The binder covers a greasy, partly aromatic face on one helix of the target, along with the strand edge and loops beside it. Phenylalanines supply most of the grip, and charged and polar groups ring them, including a lysine near the helix end. The target is a winged helix-turn-helix domain-containing protein from an unclassified Sphingorhabdus, a fold that commonly binds DNA. The binder is a nanobody, which reaches the target mainly through its three loops, CDR1 to CDR3. Every structure and every outcome below is a model's computed opinion of the interface; nothing here has been measured in a lab.

Target sequence: MNRLERSVTIHEQTVILTAKEFDLTEMFFKNTDRTLSRHYIMQTIWRTTATLATRTLDMHISRVRAKLDLRSENGFRISTVFGYGYRLELRSKP

Starting binder sequence: QVQLQESGGGLVQAGGSLRLSCAASGSISDLTYVGWYRQAPGKQREFVAISFGRIKIYAGSVKGRFTISRDNAKNTVYLQMNSLEPEDTAVYYCNVYLDYRDYWGQGTQVTVSA

Predicted complex (target, then binder):
Amino acid sequence: MNRLERSVTIHEQTVILTAKEFDLTEMFFKNTDRTLSRHYIMQTIWRTTATLATRTLDMHISRVRAKLDLRSENGFRISTVFGYGYRLELRSKP
Amino acid sequence: QVQLQESGGGLVQAGGSLRLSCAASGSISDLTYVGWYRQAPGKQREFVAISFGRIKIYAGSVKGRFTISRDNAKNTVYLQMNSLEPEDTAVYYCNVYLDYRDYWGQGTQVTVSA
Repeated sequence: MNRLERSVTIHEQTVILTAKEFDLTEMFFKNTDRTLSRHYIMQTIWRTTATLATRTLDMHISRVRAKLDLRSENGFRISTVFGYGYRLELRSKP
Repeated sequence: QVQLQESGGGLVQAGGSLRLSCAASGSISDLTYVGWYRQAPGKQREFVAISFGRIKIYAGSVKGRFTISRDNAKNTVYLQMNSLEPEDTAVYYCNVYLDYRDYWGQGTQVTVSA
């Protein structure tokens, strides 16, 4: 039994987040419309300053976007700020 | 400034149900981060349920038993807790993130007897 998994409901569907995926999601939900640097996210979530570890962050961002449907222009989207980091953007329905 | 007031805690037998309420002094909307966390004696605070927009997230230990909901007209967040187990015994805290600030309630005790 993986006690670190988290159950997510989206449009009445459930997906599973790992502990790191959840921590990342919580950080973004509490930092809406703020650009977060890769370095800051890695230090906060993975407790490392190693620049070579940023591929781990990029992979987790991709998983979270897919699992939580955060690529759509309708609603919430995690955007890449190239060369810097990521931002959760809020979109009001027109 | 948002103030949060939890209520609805208490003593209940295993298998029972409780509904926690968290009244906010300011306006909340579907775009407001709201959550329930809990802390059992001798343990670290852990998340229980989060609601943000169309997304609801539950700890694995409460999946299928607990439901987070909100009534934005009343600025109130709820946690419906069914099939309670002794391991659910904890102080339950309401959390709202609004205007780049965390707000926390004072907590409400839930005690589940065997």

Residues are numbered sequentially along each chain. In the starting model, binder CDR2 lies over target Phe22 and Phe29, and its backbone pairs with target Ser7 and Thr9. CDR3 gathers around target Lys30, and CDR1 adds Leu31 and Tyr33 at the edge. Each variant is compared with the template, the best design so far.

## Trial 1: I57A

Binder Ile57, in CDR2, packs against target Val8, Leu17 and Phe22. The edit to alanine keeps the site nonpolar but removes most of the side chain.

The variant is a far poorer predicted binder, and the template stays as it is. The model no longer settles on a trustworthy pose, so there are no new contacts to read. The likely reason is lost hydrophobic bulk, which this template seems to need here.

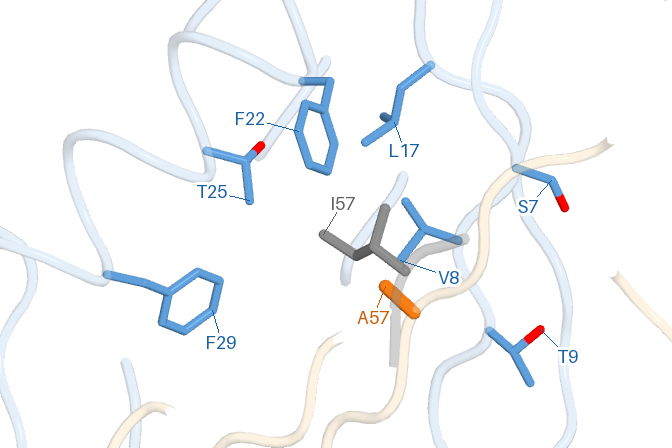
I57A in close-up, with the old side chain gray, the new one orange, and target residues including Val8, Leu17 and Phe22 blue. These views use one predicted model apiece and draw its polar contacts as dashes; a bond that most other predictions lack is treated as absent in the text.

## Trial 2: I55R + D102Y

Binder Ile55, in CDR2, packs on target Phe29. Binder Asp102, in CDR3, forms a salt bridge with target Lys30. The edits put a long, charged arginine at the first site and an uncharged tyrosine at the second.

Computed binding goes down sharply, again without a dependable pose, and the template is unchanged. Arginine is a doubtful partner for a phenylalanine in a greasy setting, and tyrosine cannot replace the salt bridge. Either edit could be to blame; the pair does not say which.

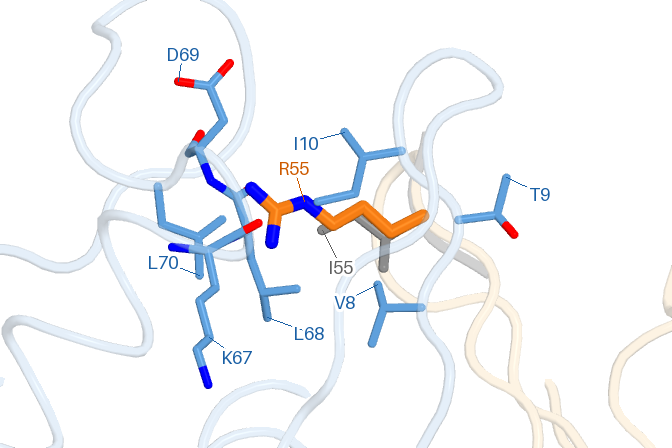
I55R, laid onto the earlier design's pose, near target Val8, Ile10 and Asp69.

## Trial 3: R54I

Binder Arg54, in CDR2, forms a salt bridge with target Asp69, and its side chain also hydrogen-bonds to that residue's backbone. The edit to isoleucine removes the positive charge.

This variant is predicted to bind worse, so Arg54 stays in the template. Ile54 packs on target His11 instead. That contact probably does not make up for the lost charge pairing.

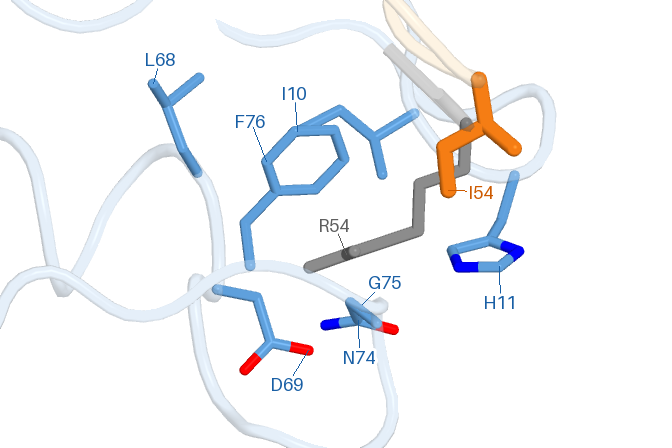
R54I beside target His11, Asp69 and Phe76.

## Trial 4: K56N + Y97M

Binder Lys56, in CDR2, pairs with target Thr9 backbone to backbone. Binder Tyr97, in CDR3, packs on target Lys30, and its side chain hydrogen-bonds to that residue's backbone. The edits bring in asparagine and methionine.

Computed binding barely moves, and the template is kept. Asn56 keeps the backbone pairing, which does not depend on a particular side chain. Met97 still packs on Lys30 but has no hydroxyl to hydrogen-bond. Elsewhere, the side chain of binder Tyr100 gains a hydrogen bond to the backbone of target Thr32, which may offset that loss.

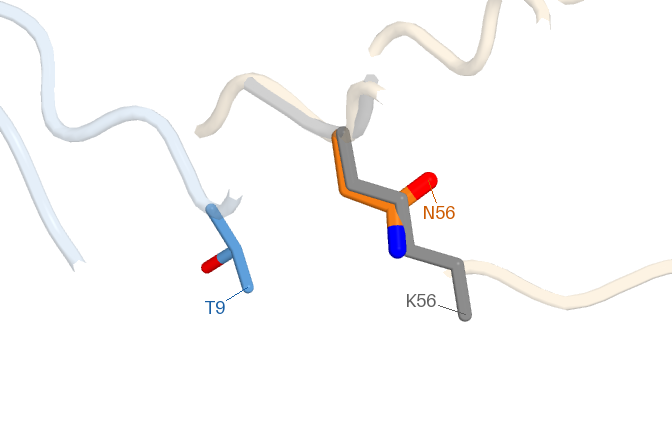
K56N next to target Thr9.

## Trial 5: Y97T

The same CDR3 tyrosine, with the same contacts to target Lys30, is now edited to threonine, a much smaller side chain that is still polar.

The variant is a better predicted binder and becomes the new template. Thr97 still packs on Lys30, while binder Tyr100 now packs on target Asn31 and hydrogen-bonds to the backbone of Thr32. Binder Arg54 loses its hydrogen bond to the backbone of Asp69. Perhaps the smaller residue leaves Tyr100 more room to settle against the target.

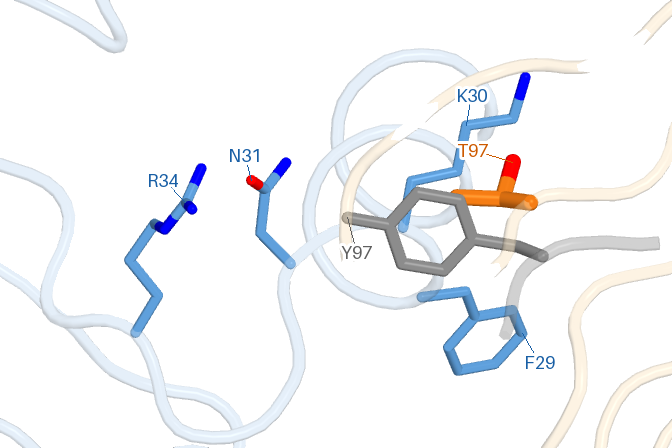
Y97T near target Lys30, Asn31 and Arg34.

## Trial 6: I50F + F52V

Both sites are in CDR2. Binder Ile50 packs on target Phe22 and Phe29; binder Phe52 packs on target Phe29, Thr32 and Phe76. The edits enlarge the first side chain and shrink the second.

The pair is predicted to strengthen binding, and both edits enter the template. Phe50 and Val52 each pack on Phe29, and the whole pose shifts. Binder Ile57 now reaches target Ile10, while the backbone pairing moves along the strand: binder Tyr58 pairs with Thr9 and Gly60 with Ser7, replacing the Lys56 pairing. Redistributing the bulk may let CDR2 settle differently, but neither edit can be credited alone.

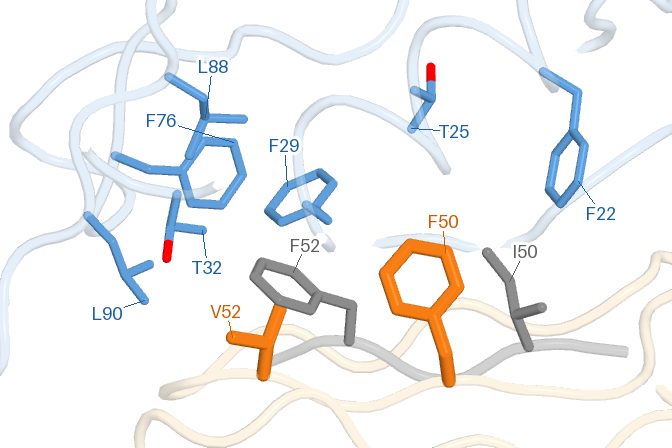
I50F and F52V over target Phe22, Phe29 and Phe76.

## Trial 7: D102P

In the current template, binder Asp102 both packs on target Lys30 and forms a salt bridge with it. The edit to proline removes the charge and stiffens the loop.

Computed binding goes down, and the template keeps its aspartate. Pro102 makes no lasting contact with the target. Two CDR3 neighbors also let go of Lys30: Asn95 loses its hydrogen bond and Thr97 its packing. Losing the negative charge opposite a lysine is the simplest explanation.

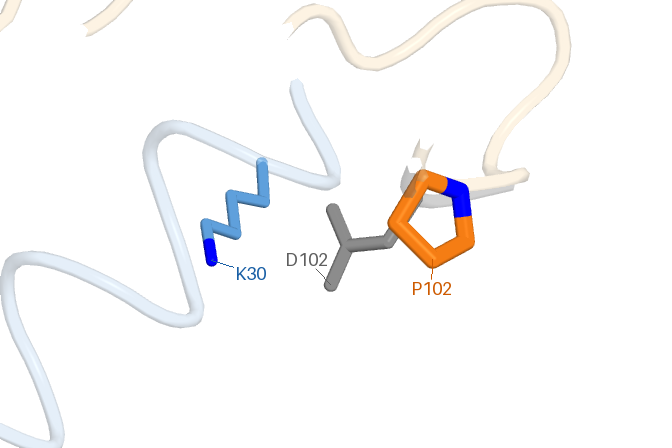
D102P beside target Lys30.

## Trial 8: L31N

Binder Leu31, in CDR1, has only a glancing contact with target Leu90 in this template. The edit to asparagine swaps a greasy side chain for a polar one of similar size.

The variant is predicted to bind better and becomes the template. Asn31 packs on Leu90, and the side chain of binder Arg54 gains a hydrogen bond to the backbone of target Glu73. A polar residue may simply suit this lightly covered edge better than a leucine that buries little.

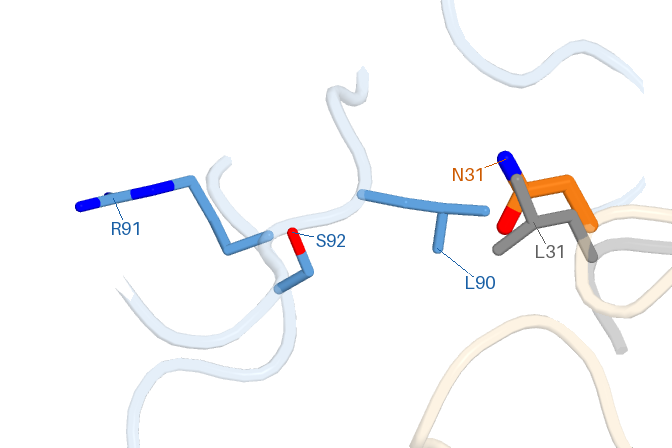
L31N near target Leu90, Arg91 and Ser92.

## Trial 9: I55L

Binder Ile55 now packs on target Phe29, Gly75 and Phe76. Leucine has the same atoms as isoleucine but branches one carbon further out.

It proves a poorer predicted binder, and Ile55 remains in the template. Leu55 holds on to Phe29 and Phe76 and picks up Ile10, but gives up Gly75. Binder Val52 loses Leu90, and Arg54 loses its bond to Glu73. These small changes do not clearly explain the drop, though the different branching may fit less well.

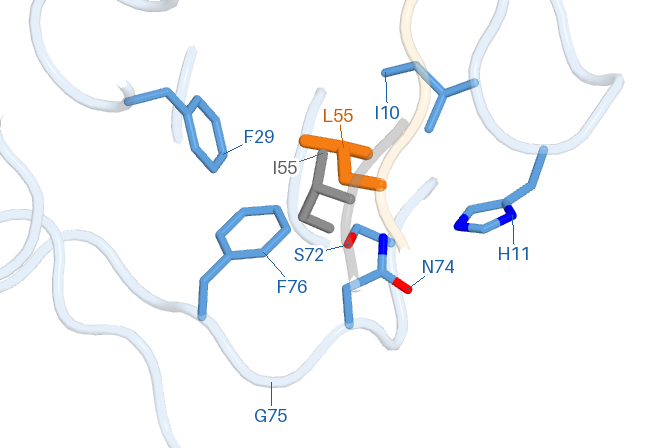
I55L against target Ile10, Phe29, Gly75 and Phe76.

## Trial 10: F50M

Binder Phe50 packs on target Phe29. The edit to methionine keeps a sizeable, greasy side chain but drops the aromatic ring.

Predicted binding is essentially level, so the template stands. Met50 still packs on Phe29, joined there by binder Ile57, while Arg54 loses its bond to Glu73. The site seems to ask for greasy bulk more than for a ring.

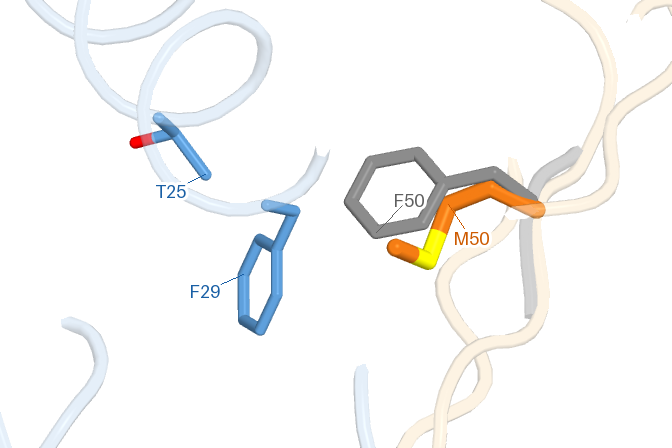
F50M near target Thr25 and Phe29.

## Trial 11: A59S

Binder Ala59, late in CDR2, only grazes target Ser7 and Val8. The edit to serine adds a small hydroxyl.

The model sees no real difference, and Ala59 stays. Ser59 grazes the same two residues, while the side chain of binder Arg54 gains a hydrogen bond to the backbone of target Arg91. A small edit at a site with so little contact plausibly has little to change.

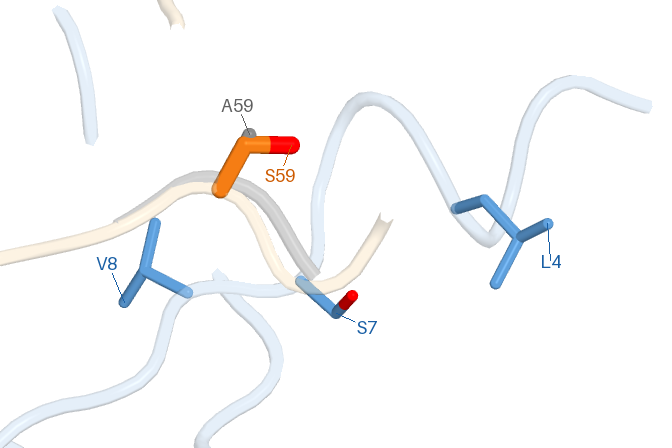
A59S near target Leu4, Ser7 and Val8.

## Trial 12: Y33E + Y100H

Binder Tyr33, in CDR1, packs on target Phe29 and Lys30. Binder Tyr100, in CDR3, packs on target Asn31 and Arg34 and hydrogen-bonds to the backbone of Thr32. The edits introduce a negatively charged glutamate and a smaller histidine.

This variant is predicted to bind far worse, with no reliable pose, and the template is untouched. Both edits remove a large aromatic side chain that touches the target, a plausible cause, but their effects cannot be separated.

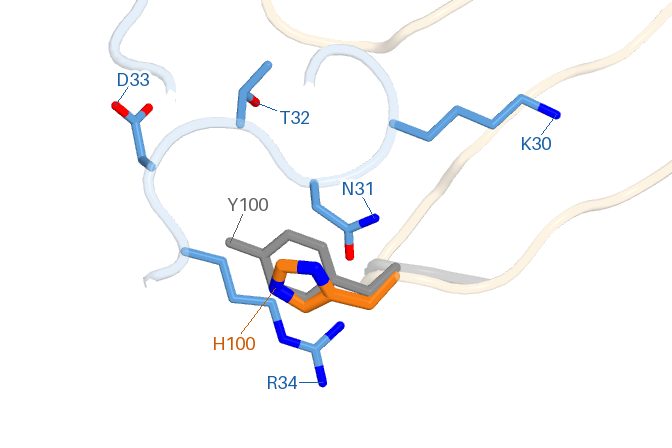
Y100H, laid onto the earlier design's pose, near target Asn31, Thr32 and Arg34.

## Trial 13: D102Y

Binder Asp102 is tested again, with its packing and salt bridge to target Lys30 intact in the template. This time tyrosine comes in alone.

Computed binding goes down, and the aspartate is retained. Tyr102 still packs on Lys30 but cannot form the salt bridge; binder Thr97 loses its own contact with that lysine, and Val52 loses Leu90. As with proline, the missing negative charge is the likely problem, and here packing alone does not replace it.

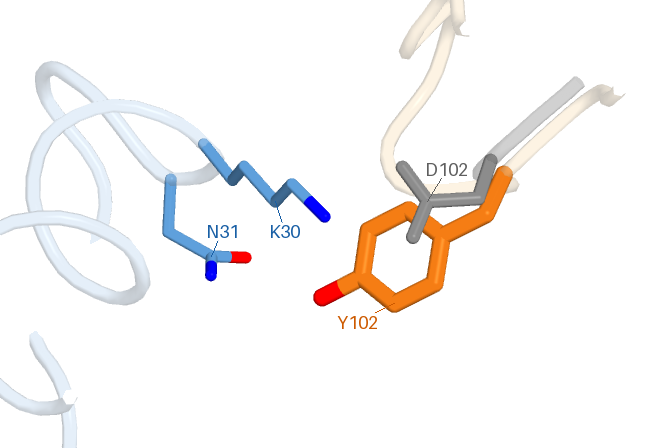
D102Y beside target Lys30 and Asn31.

## Trial 14: Y33E + V52W

Binder Tyr33 packs on target Phe29 and Lys30, and binder Val52 packs on Phe29 and Leu90. The edits place a charge at the first site and a very large aromatic side chain at the second.

The variant is a far poorer predicted binder, its pose is not trustworthy, and the template stays. Glutamate may sit badly against Phe29, and tryptophan may be too big for valine's place, but the pair leaves both possibilities open.

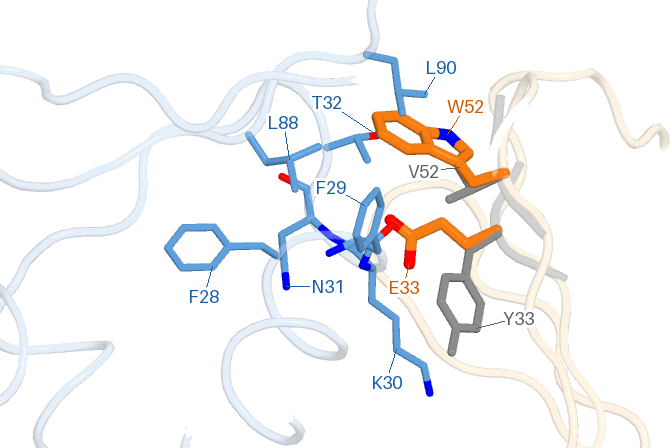
Y33E and V52W, laid onto the earlier design's pose, near target Phe29, Lys30 and Leu90.

## Trial 15: G53A + I57A

Binder Gly53, in CDR2, just grazes target Leu90. Binder Ile57, in the shifted pose, packs on Val8 and Ile10. Both become alanine.

Predicted binding holds steady, and the template does not change. Ala53 packs on Leu90, and Ala57 keeps only Ile10. Binder Ile55 trades Gly75 for His11, while the Val52 contact with Leu90 and the Arg54 bond to Glu73 disappear. Ile57 has different neighbors than in the first trial, so its bulk may matter less here.

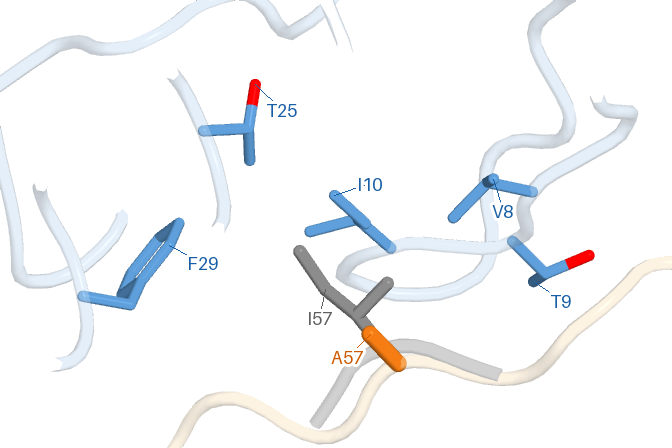
I57A near target Val8, Ile10 and Phe29.

## Trial 16: I57A + Y100W

Binder Ile57 again starts on target Val8 and Ile10, and binder Tyr100 on Asn31 and Arg34, with its hydrogen bond to the backbone of Thr32. Alanine and tryptophan replace them.

The outcome is a near tie, so the template is kept. Ala57 only skims the strand. Trp100 still packs on Asn31 and Arg34 but loses the hydrogen bond, and binder Lys63 loses one to target Thr14. A large aromatic side chain at position 100 may be enough to keep that packing.

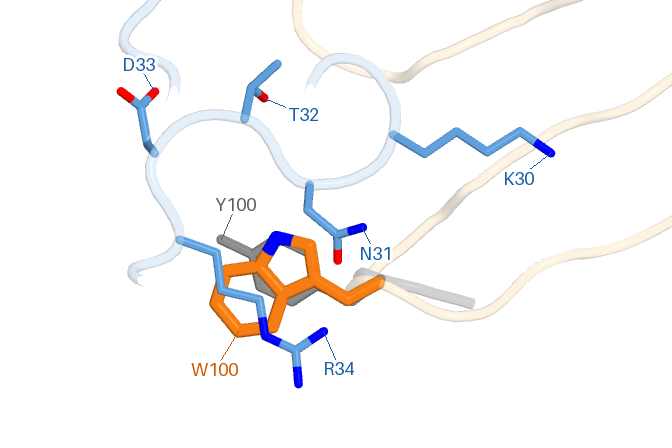
Y100W near target Asn31, Thr32 and Arg34.

## Trial 17: Y58F

Binder Tyr58, in CDR2, pairs with target Thr9 backbone to backbone. The edit to phenylalanine removes only the hydroxyl.

Computed binding is unchanged, and Tyr58 stays. Phe58 makes the same backbone pairing, so the hydroxyl appears to contribute little.

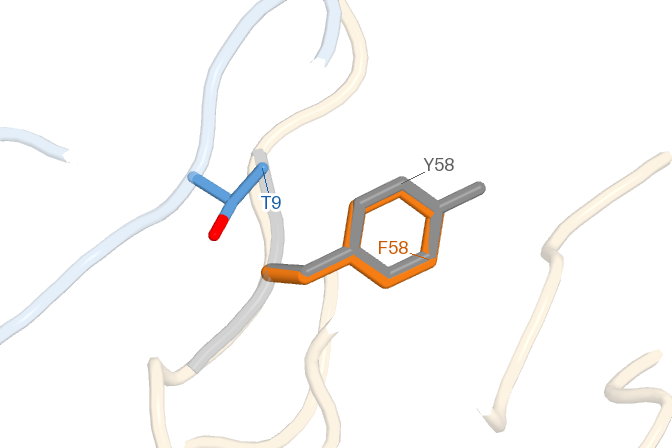
Y58F next to target Thr9.

## The design that stands

The best design is the template from Trial 8, which carries L31N, I50F, F52V and Y97T. It is predicted to bind far better than the starting nanobody, and the model is confident of its interface.

Final binder sequence: QVQLQESGGGLVQAGGSLRLSCAASGSISDNTYVGWYRQAPGKQREFVAFSVGRIKIYAGSVKGRFTISRDNAKNTVYLQMNSLEPEDTAVYYCNVTLDYRDYWGQGTQVTVSA

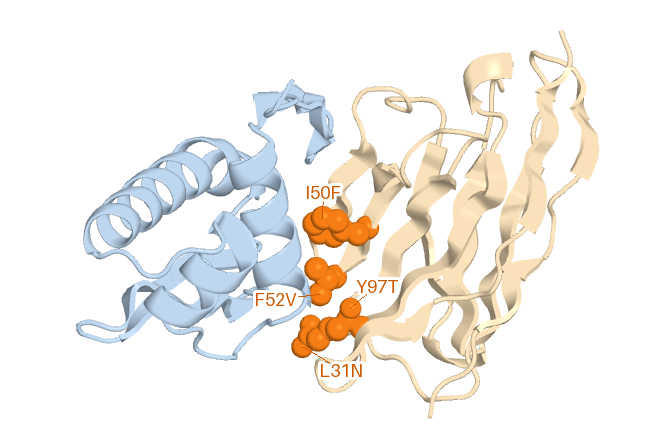
The whole final complex, with the target pale blue, the binder pale orange, and the side chains that differ from the start shown as orange spheres.

## What this target wants from a binder

The predictions favor a greasy CDR2 centered on target Phe29. Position 50 does well with phenylalanine or methionine, and position 55 prefers isoleucine to leucine. Valine at 52 belongs to a successful pair, so its own share is unknown. Position 57 needs isoleucine's bulk in the starting pose, yet tolerates alanine, in paired edits, after the pose shifts.

Around target Lys30, the clearest preference is for aspartate at 102: proline and tyrosine each lower predicted binding when tried alone. Threonine at 97 beats tyrosine, and a large aromatic residue at 100 looks useful beside Asn31 and Arg34. At the edge, asparagine at 31 is favored over leucine, and arginine at 54 over isoleucine, at least in the starting pose. Arg54's later hydrogen bond to Glu73 comes and goes without a consistent effect.

The predictions advise against giving up the negative charge at 102. They also urge caution with glutamate at 33, arginine at 55 and tryptophan at 52, though each was tried only alongside another edit. Positions 58 and 59 tolerate the small edits tried, as 56 seems to, so they offer room for change but little sign of gain.